User: The target is the bacterial quinol monooxygenase YgiN: MVKLAILAKLEAKPGKENELAELLINALPLVQQELGTVSWYALKLGPTTFGIFDTFESEESRQTHLSGKLVAALMSAADDLFEPEPSIELAEIIAFK

The starting nanobody, numbered sequentially along the chain, is: QVQLVESGGGLVRTGGSLRLSCAASGSKSRLSLFKWYRQAPGLQREWIATILFNGPVDYASSVEGRFTGSRENEETVYLYLNNLEPEDTAVYYCEVYDMKTRESYWGQGTQVTVSS

Predicted starting complex, target first:
């Protein structure tokens, strides 16, 4: 049962919007290898603004995700694709369906 | 290469407080995390807190509410240990984790001993 989430917001650099979208779409196989990441959503919030929302059952699983291959791929792209650095919010899930 | 030095450990009475610090020197990414762990004798190393590059802190449930992590700058973080109990006795370790490369660097640890 999920208890925890991360909410991240990514702002694409001008002209990098499509490349960022493709990175997020192509990252799905990496997160599918993460047994502790229960749900993962890549979101388009506006023309240049993207989000990631993901859910976990434990702090350990959230910690594993932060140290995983998907996050590393995103952070490796940070200087080229987003400005400023991603905002990352750590959340407790108080209701779900 | 990154070198880490933990400090601030010592002997304290039950209910007391300590401030641990972790200072990282050398080149590292600005997208690095500082993580705190502890290891009591005969037990596995336990993750206790992660301080994100942008300030948020994630805590293990065992220490939430009693321990507070903070980041002074890109090179230095603190862990405030409050309401200490004998069960908190351990060597406390700092790890710097580079989120881009997935490389880890560790300090030597600082001893915290909580007496009755």
């Amino acid at each position: 049962m999920v208890k925890l989430a991360i909410l991240a917001k990514l702002e694409a650099k001008p002209g990098k919007e499509n490349e960022l979208a493709e990175l997020l779409i192509n990252a799905l196989p990496l997160v599918q290898q993460e047994l502790g990441t229960v749900s993962w959503y890549a979101l388009k919030l506006g023309p240049t603004t993207f989000g990631i929302f993901d859910t976990f059952e434990s702090e350990e699983s959230r910690q594993t995700h932060l140290s995983g291959k998907l996050v590393a791929a995103l952070m490796s792209a940070a200087d080229d694709l987003f400005e400023p650095e991603p905002s990352i919010e750590l959340a407790e899930i108080i209701a779900f369906k | 290469q990154v070198q880490l030095v933990e400090s601030g450990g010592g002997l304290v009475r039950t209910g007391g407080s300590l401030r641990l610090s972790c200072a990282a020197s050398g080149s590292k990414s600005r997208l690095s995390l500082f993580k705190w762990y502890r290891q009591a004798p005969g037990l596995q190393r336990e993750w206790i807190a992660t301080i994100l590059f942008n300030g948020p802190v994630d805590y293990a449930s065992s220490v939430e509410g009693r321990f507070t992590g903070s980041r002074e700058n890109e090179e230095t973080v603190y862990l405030y240990l409050n309401n200490l109990e004998p069960e908190d006795t351990a060597v406390y370790y700092c790890e710097v984790y580079d989120m881009k490369t997935r490389e880890s660097y560790w300090g030597q640890g600082t001893q915290v001993t909580v007496s009755s």

Model: Every structure and every verdict on binding here comes from a computed interface, not a measurement.

User: In the first round, is L31W+V57T predicted to make a better or a worse binder?

Model: Neither; it stays comparable, so the start remains the running best. In CDR1, the binder's Leu31 lies against target Met75 and Glu85, and the larger Trp31 also reaches Ala78 and Pro86. Binder position 57 only grazes target Leu90 as either valine or threonine. The wider contact brings no evident gain.

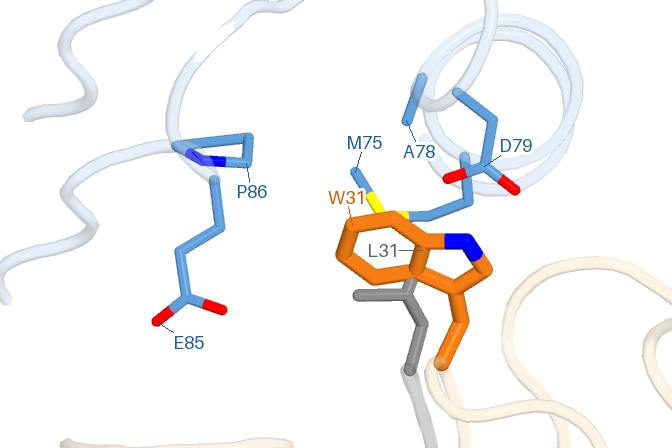
L31W near target Met75, Ala78, Glu85 and Pro86, with the old side chain gray, the new one orange and target residues blue. Throughout, dashed lines are the polar contacts of just the one model drawn; the text goes by what most predictions agree on, which may be fewer bonds.

User: True or false: T50I+L52S+P56F+M99I would cost the binder some predicted binding.

Model: True, a great deal is lost, and no reliable pose emerges. The binder's Thr50 hydrogen-bonds to target Gln63, which an isoleucine side chain cannot do. Binder Leu52 and Pro56 cover the target strand at Ile88 and Leu90, and Met99 meets target Met75. Losing a polar partner and reshaping this packing could both matter.

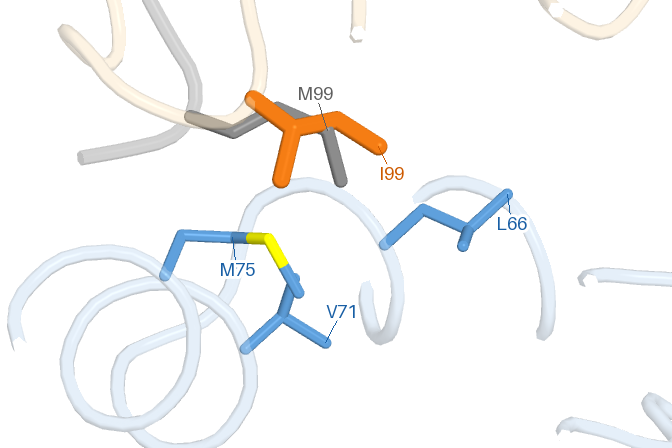
M99I beside target Leu66, Val71 and Met75.

User: Is the N54M+D58W+M99F+R102E variant expected to bind more tightly than the running best?

Model: No, far less tightly, with no convincing placement. Tryptophan cannot keep the salt bridge from binder Asp58 to target Arg62. Glutamate reverses the charge of binder Arg102, which hydrogen-bonds to the target's Ser67 backbone. Binder positions 54 and 99 also grow bulkier, so no single mutation can be blamed.

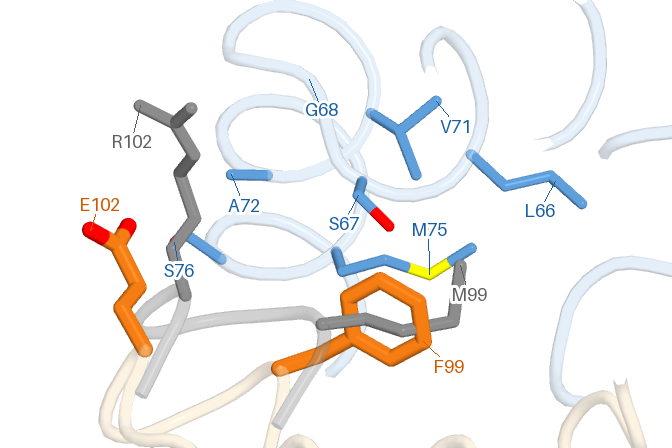
M99F and R102E, laid onto the earlier design's pose, near target Ser67, Ala72 and Met75.

User: Is R30L+K35A+V57I+Y97M predicted to be deleterious to binding?

Model: Yes, severely, and the pose becomes uncertain. The binder's Arg30 forms salt bridges with target Asp79 and Glu85, while its Lys35 and Tyr97 hydrogen-bond to target Ser67. Their nonpolar replacements plausibly leave those polar groups without partners.

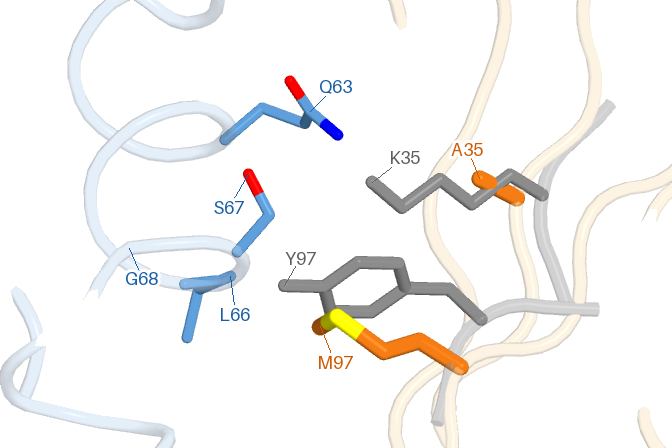
Y97M and K35A near target Gln63, Leu66, Ser67 and Gly68.

User: Does V57Y+D58T+R102E make a better or a worse binder in the model?

Model: A much worse one, without a dependable pose. Binder position 57, at the fringe, gains a ring, and Asp58 loses the charge that pairs with target Arg62. As in round three, binder Asp58 and Arg102 change together, which casts suspicion on both without separating them.

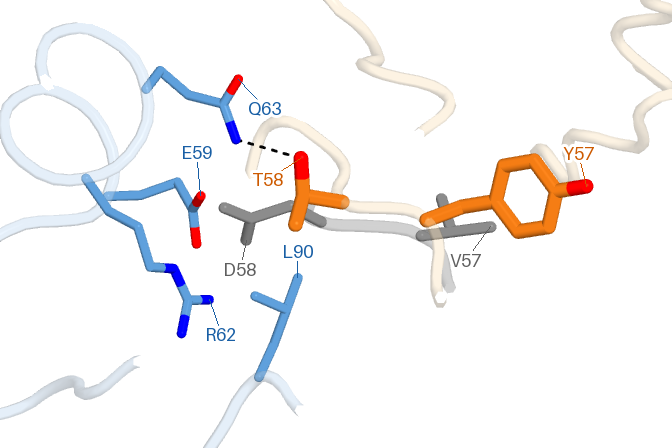
D58T and V57Y near target Glu59, Arg62, Gln63 and Leu90.

User: True or false: R30D+L52N+D58E would reduce predicted binding.

Model: True, sharply, and the model cannot place the binder confidently. Binder Asp30 would face the acidic target residues Asp79 and Glu85, and polar Asn52 would replace a leucine resting on target Ile88 and Leu90. Either mismatch could suffice, so little is learned about the longer acid at binder position 58.

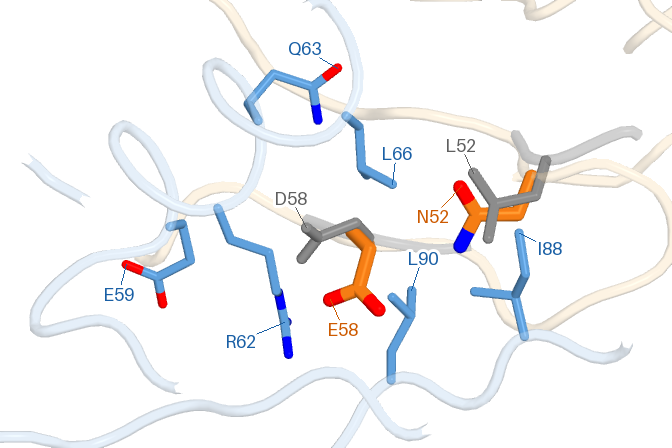
L52N and D58E, laid onto the earlier design's pose, near target Arg62, Ile88 and Leu90.

User: Is the L31Y variant predicted to bind more tightly than the running best?

Model: Yes, more tightly, and it becomes the running best. The binder's Tyr31 keeps leucine's contacts with target Met75 and Glu85 and extends to Ala78 and Pro86, although binder Arg30 loses its bridge to Glu85. A ring with a polar tip may suit this partly greasy, partly acidic patch. Tryptophan reaches the same residues in round one without a gain, so coverage alone is not the explanation.

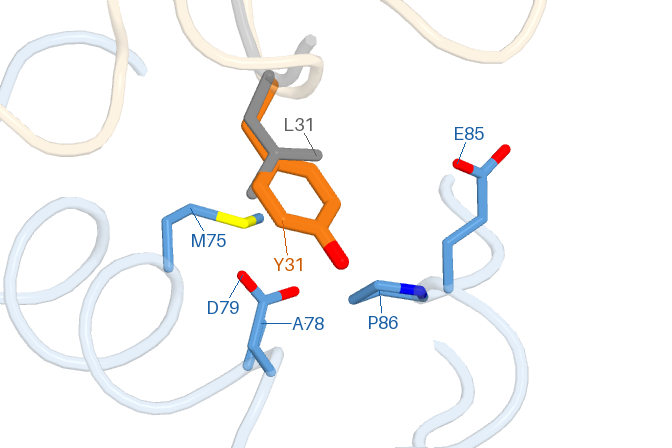
L31Y beside target Met75, Ala78, Asp79, Glu85 and Pro86.

User: Is F53I deleterious to modelled binding?

Model: Yes, deleterious, so it is dropped. The binder's Phe53, in CDR2, rests on target Met75, Glu85 and Ile88, whereas Ile53 makes no lasting contact. Binder Tyr31 gains a hydrogen bond to target Asp79 but leaves Glu85 and Pro86. Being hydrophobic seems insufficient here; the ring's reach probably matters.

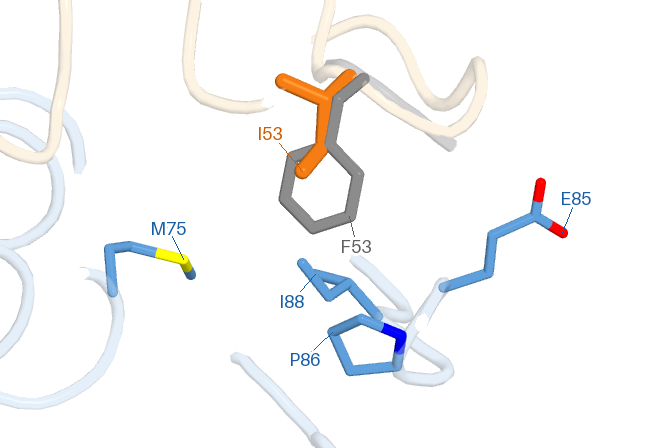
F53I near target Met75, Glu85, Pro86 and Ile88.

User: Would K100R give a better or a worse predicted binder?

Model: Neither; it stays comparable and is not kept. In CDR3, both lysine and arginine lie along the target helix at Met75 and Ser76, and binder Arg100 adds a backbone hydrogen bond to Ser76. Either long, basic side chain appears to serve.

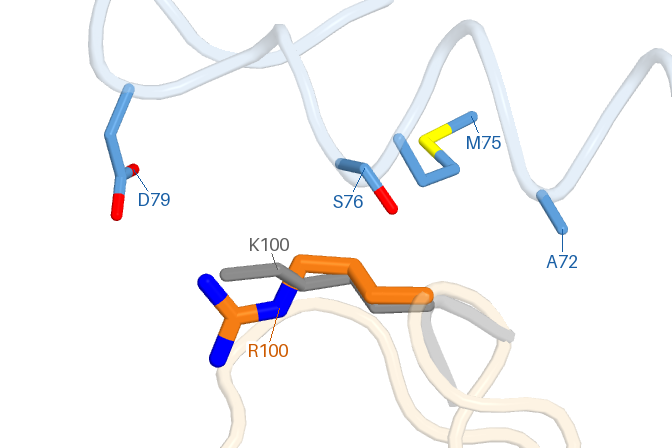
K100R near target Ala72, Met75, Ser76 and Asp79.

User: True or false: R30P+L52Y would cost the binder predicted binding.

Model: True, heavily, and no trustworthy pose remains. Proline removes the salt bridge from binder Arg30 to target Asp79 and constrains the loop's backbone. Tyrosine may be too large where binder Leu52 fits against target Ile88 and Leu90. Their effects cannot be told apart.

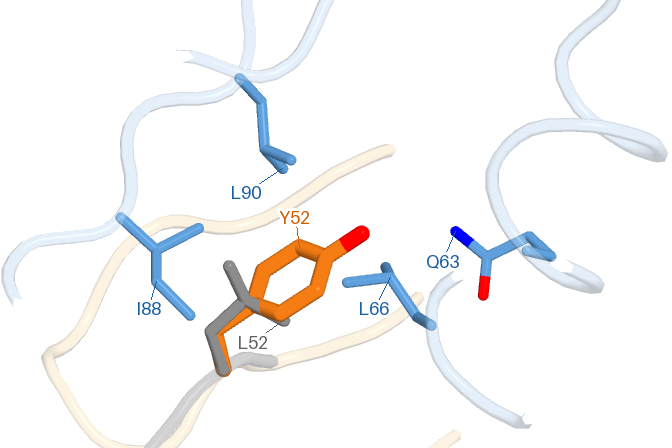
L52Y, laid onto the earlier design's pose, near target Gln63, Leu66, Ile88 and Leu90.

User: Is the Y31M+F53Y+K100R variant expected to bind more tightly than the running best?

Model: Yes, more tightly, and all three mutations carry forward. The binder's Tyr53 keeps the ring's packing and adds a hydrogen bond to the target's Pro86 backbone, while binder Met31 gives up contact with Pro86. Binder Arg100 now bridges to target Asp79, and Arg30 switches to target Glu85. Since K100R alone is neutral, the new hydroxyl is a plausible contributor, though it is not tested separately.

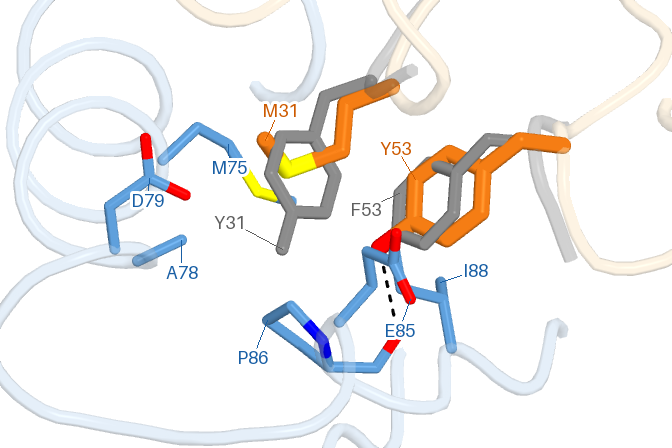
Y31M and F53Y near target Met75, Ala78, Glu85, Pro86 and Ile88.

User: Is M31Y+S32T predicted to be deleterious?

Model: No, it is neutral, and the running best stands. Methionine and tyrosine at binder position 31 both touch target Met75, Ala78 and Glu85, and neither serine nor threonine at 32 steadily meets the target. The unchanged contacts fit the unchanged outcome.

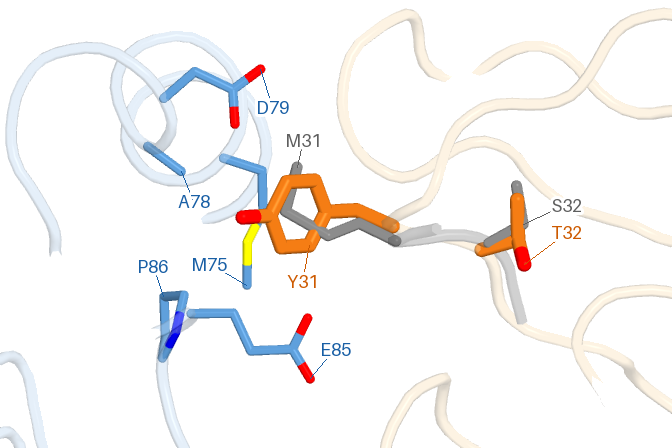
M31Y and S32T near target Met75, Ala78 and Glu85.

User: Does S29L+M31Y+S32T+L52I make a better or a worse binder in the prediction?

Model: A better binder, and the new running best. Binder Ile52 keeps leucine's contacts with target Ile88 and Leu90. Binder Tyr31 now hydrogen-bonds to target Asp79, Arg30 regains its bridge to that residue, and Leu33 settles against target Leu66. Because M31Y+S32T is neutral by itself, S29L, L52I or the combination presumably matters. Binder positions 29 and 32 make no steady contact, so any effect of theirs is probably through loop shape.

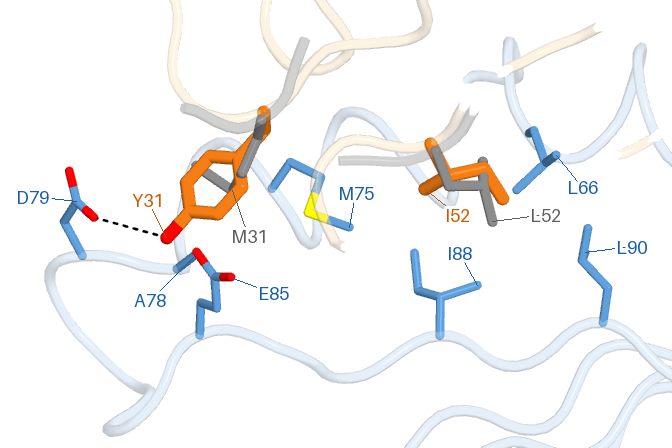
M31Y and L52I near target Leu66, Met75, Asp79, Ile88 and Leu90.

User: True or false: K35R+P56Y+M99T would lose some predicted binding.

Model: True, and the loss is large. Binder Arg35 still hydrogen-bonds to target Ser67, Tyr56 adds target Glu89 to its Leu90 contact, and Thr99 still touches target Met75. Elsewhere, salt bridges from binder Arg30 to target Glu85 and binder Arg100 to target Asp79 disappear. That may contribute, but the mutated residues' own contacts do not explain the drop.

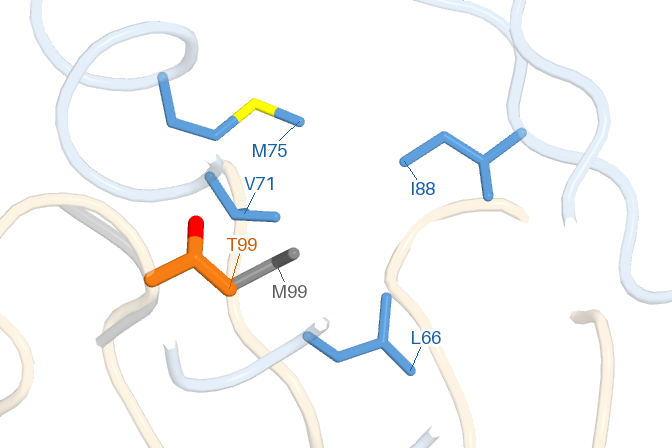
M99T near target Leu66, Val71, Met75 and Ile88.

User: Is the L29F+Y31L+V57T variant modelled to bind more tightly than the running best?

Model: No, far less tightly, with no credible pose. Leucine cannot make the hydrogen bond from binder Tyr31 to target Asp79. Yet the starting design docks with Leu31, and V57T is tolerated in round one, so the bulky binder Phe29, or its pairing with Leu31, may disturb CDR1.

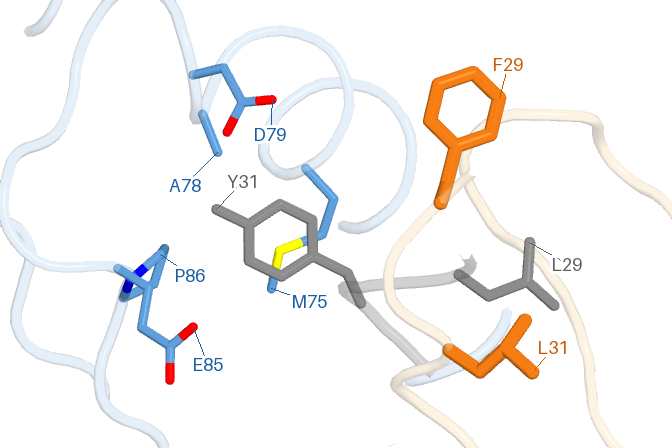
Y31L and L29F, laid onto the earlier design's pose, near target Met75, Ala78, Asp79 and Glu85.

User: Is P56A+Y97H deleterious to predicted binding?

Model: No; it is advantageous, and it becomes the running best. Binder Ala56 only brushes target Ile88 and Leu90, where proline sits firmly on Leu90. Binder His97 stays against target Ser67 but lacks tyrosine's hydrogen bond to its backbone. The Ser67 bond from binder Lys35 also goes, as does the bridge from binder Arg30 to target Glu85. These thinner contacts do not account for the gain.

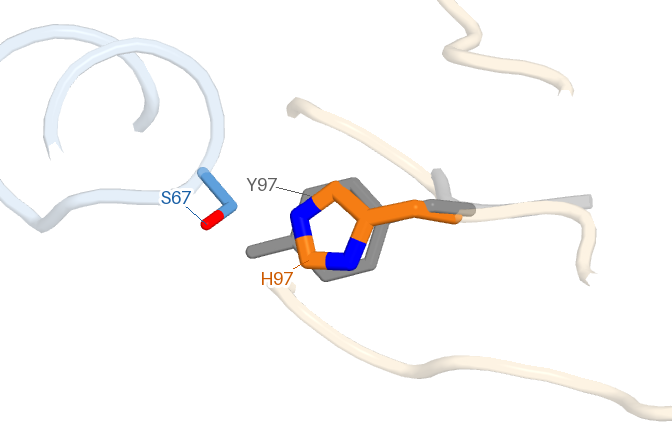
Y97H beside target Ser67.

User: Is R30T+I52F+D58S predicted to give a better or a worse binder?

Model: A far worse binder. Its Thr30 loses arginine's bridge to target Asp79. Its Ser58 keeps a hydrogen bond to target Gln63 and escapes the like charge of Glu59, but gives up the Arg62 bridge and Leu90 contact. Binder Phe52 adds target Leu66 to its packing. The lost charge pairs are a likely cause, though crowding by the ring is also possible.

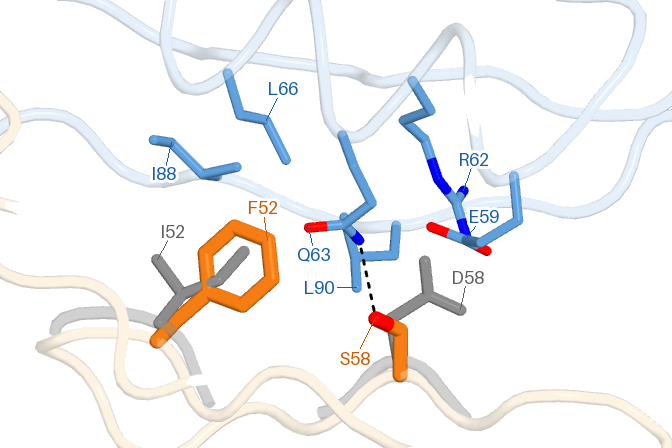
D58S and I52F near target Arg62, Gln63, Leu66, Ile88 and Leu90.

User: True or false: T50E would cost the binder some predicted binding.

Model: True, much of it. The binder's Thr50 nestles against target Gln63 and hydrogen-bonds to it, whereas Glu50 merely skims Gln63 and Leu66. Hydrogen bonds also vanish from binder Tyr31 to target Asp79, Asp58 to target Gln63, and Arg100 to target Ser76. A longer, charged side chain seems to fit poorly and unsettle the wider interface.

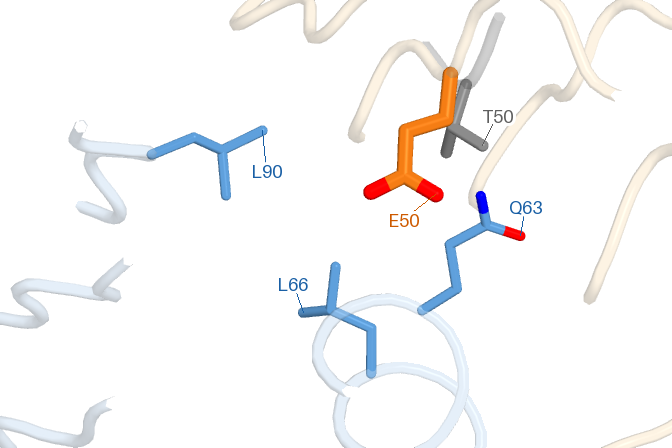
T50E near target Gln63, Leu66 and Leu90.

User: Which design is best overall?

Model: The one from round sixteen, carrying S29L+L31Y+S32T+L52I+F53Y+P56A+Y97H+K100R. It has a confidently modelled interface and is predicted to bind far better than the start: QVQLVESGGGLVRTGGSLRLSCAASGSKLRYTLFKWYRQAPGLQREWIATIIYNGAVDYASSVEGRFTGSRENEETVYLYLNNLEPEDTAVYYCEVHDMRTRESYWGQGTQVTVSS

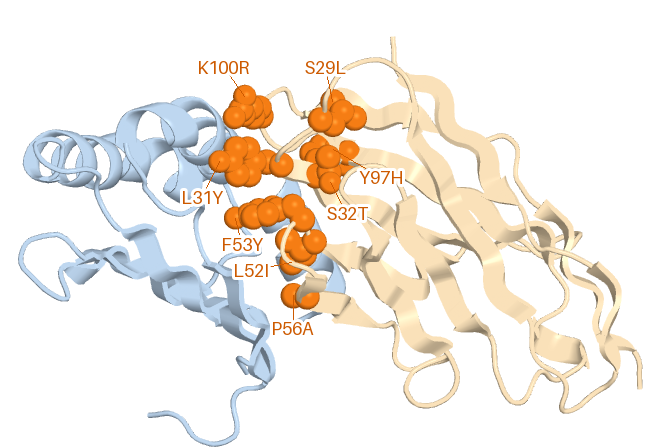
The final complex, with the target pale blue, the binder pale orange and side chains that differ from the start as orange spheres.

User: What does this target want from a binder?

Model: The predictions favor hydrophobic cover around target Met75, Ile88 and Leu90, bordered by matched polar groups. Binder position 53 prefers an aromatic ring, with tyrosine also bonding to the target's Pro86 backbone. Position 31 does well with tyrosine or methionine, and 52 with leucine or isoleucine. Binder Met99 adds packing on target Met75, and Leu33 on target Leu66.

On the polar side, the favored designs keep binder Arg30 and a basic residue at 100 near target Asp79, binder Asp58 opposite target Arg62, and the small, polar Thr50 against target Gln63. Binder Trp47 rests on target Glu59 and Gln63, while His97 and Arg102 meet target Ser67.

The clearest things to avoid are glutamate at binder position 50 and isoleucine at 53, each predicted to weaken binding alone. Replacing binder Arg30, Asp58, Met99 or Arg102, or putting a polar or aromatic residue at 52, also accompanies large predicted losses, but only alongside other mutations, so those warnings are less certain.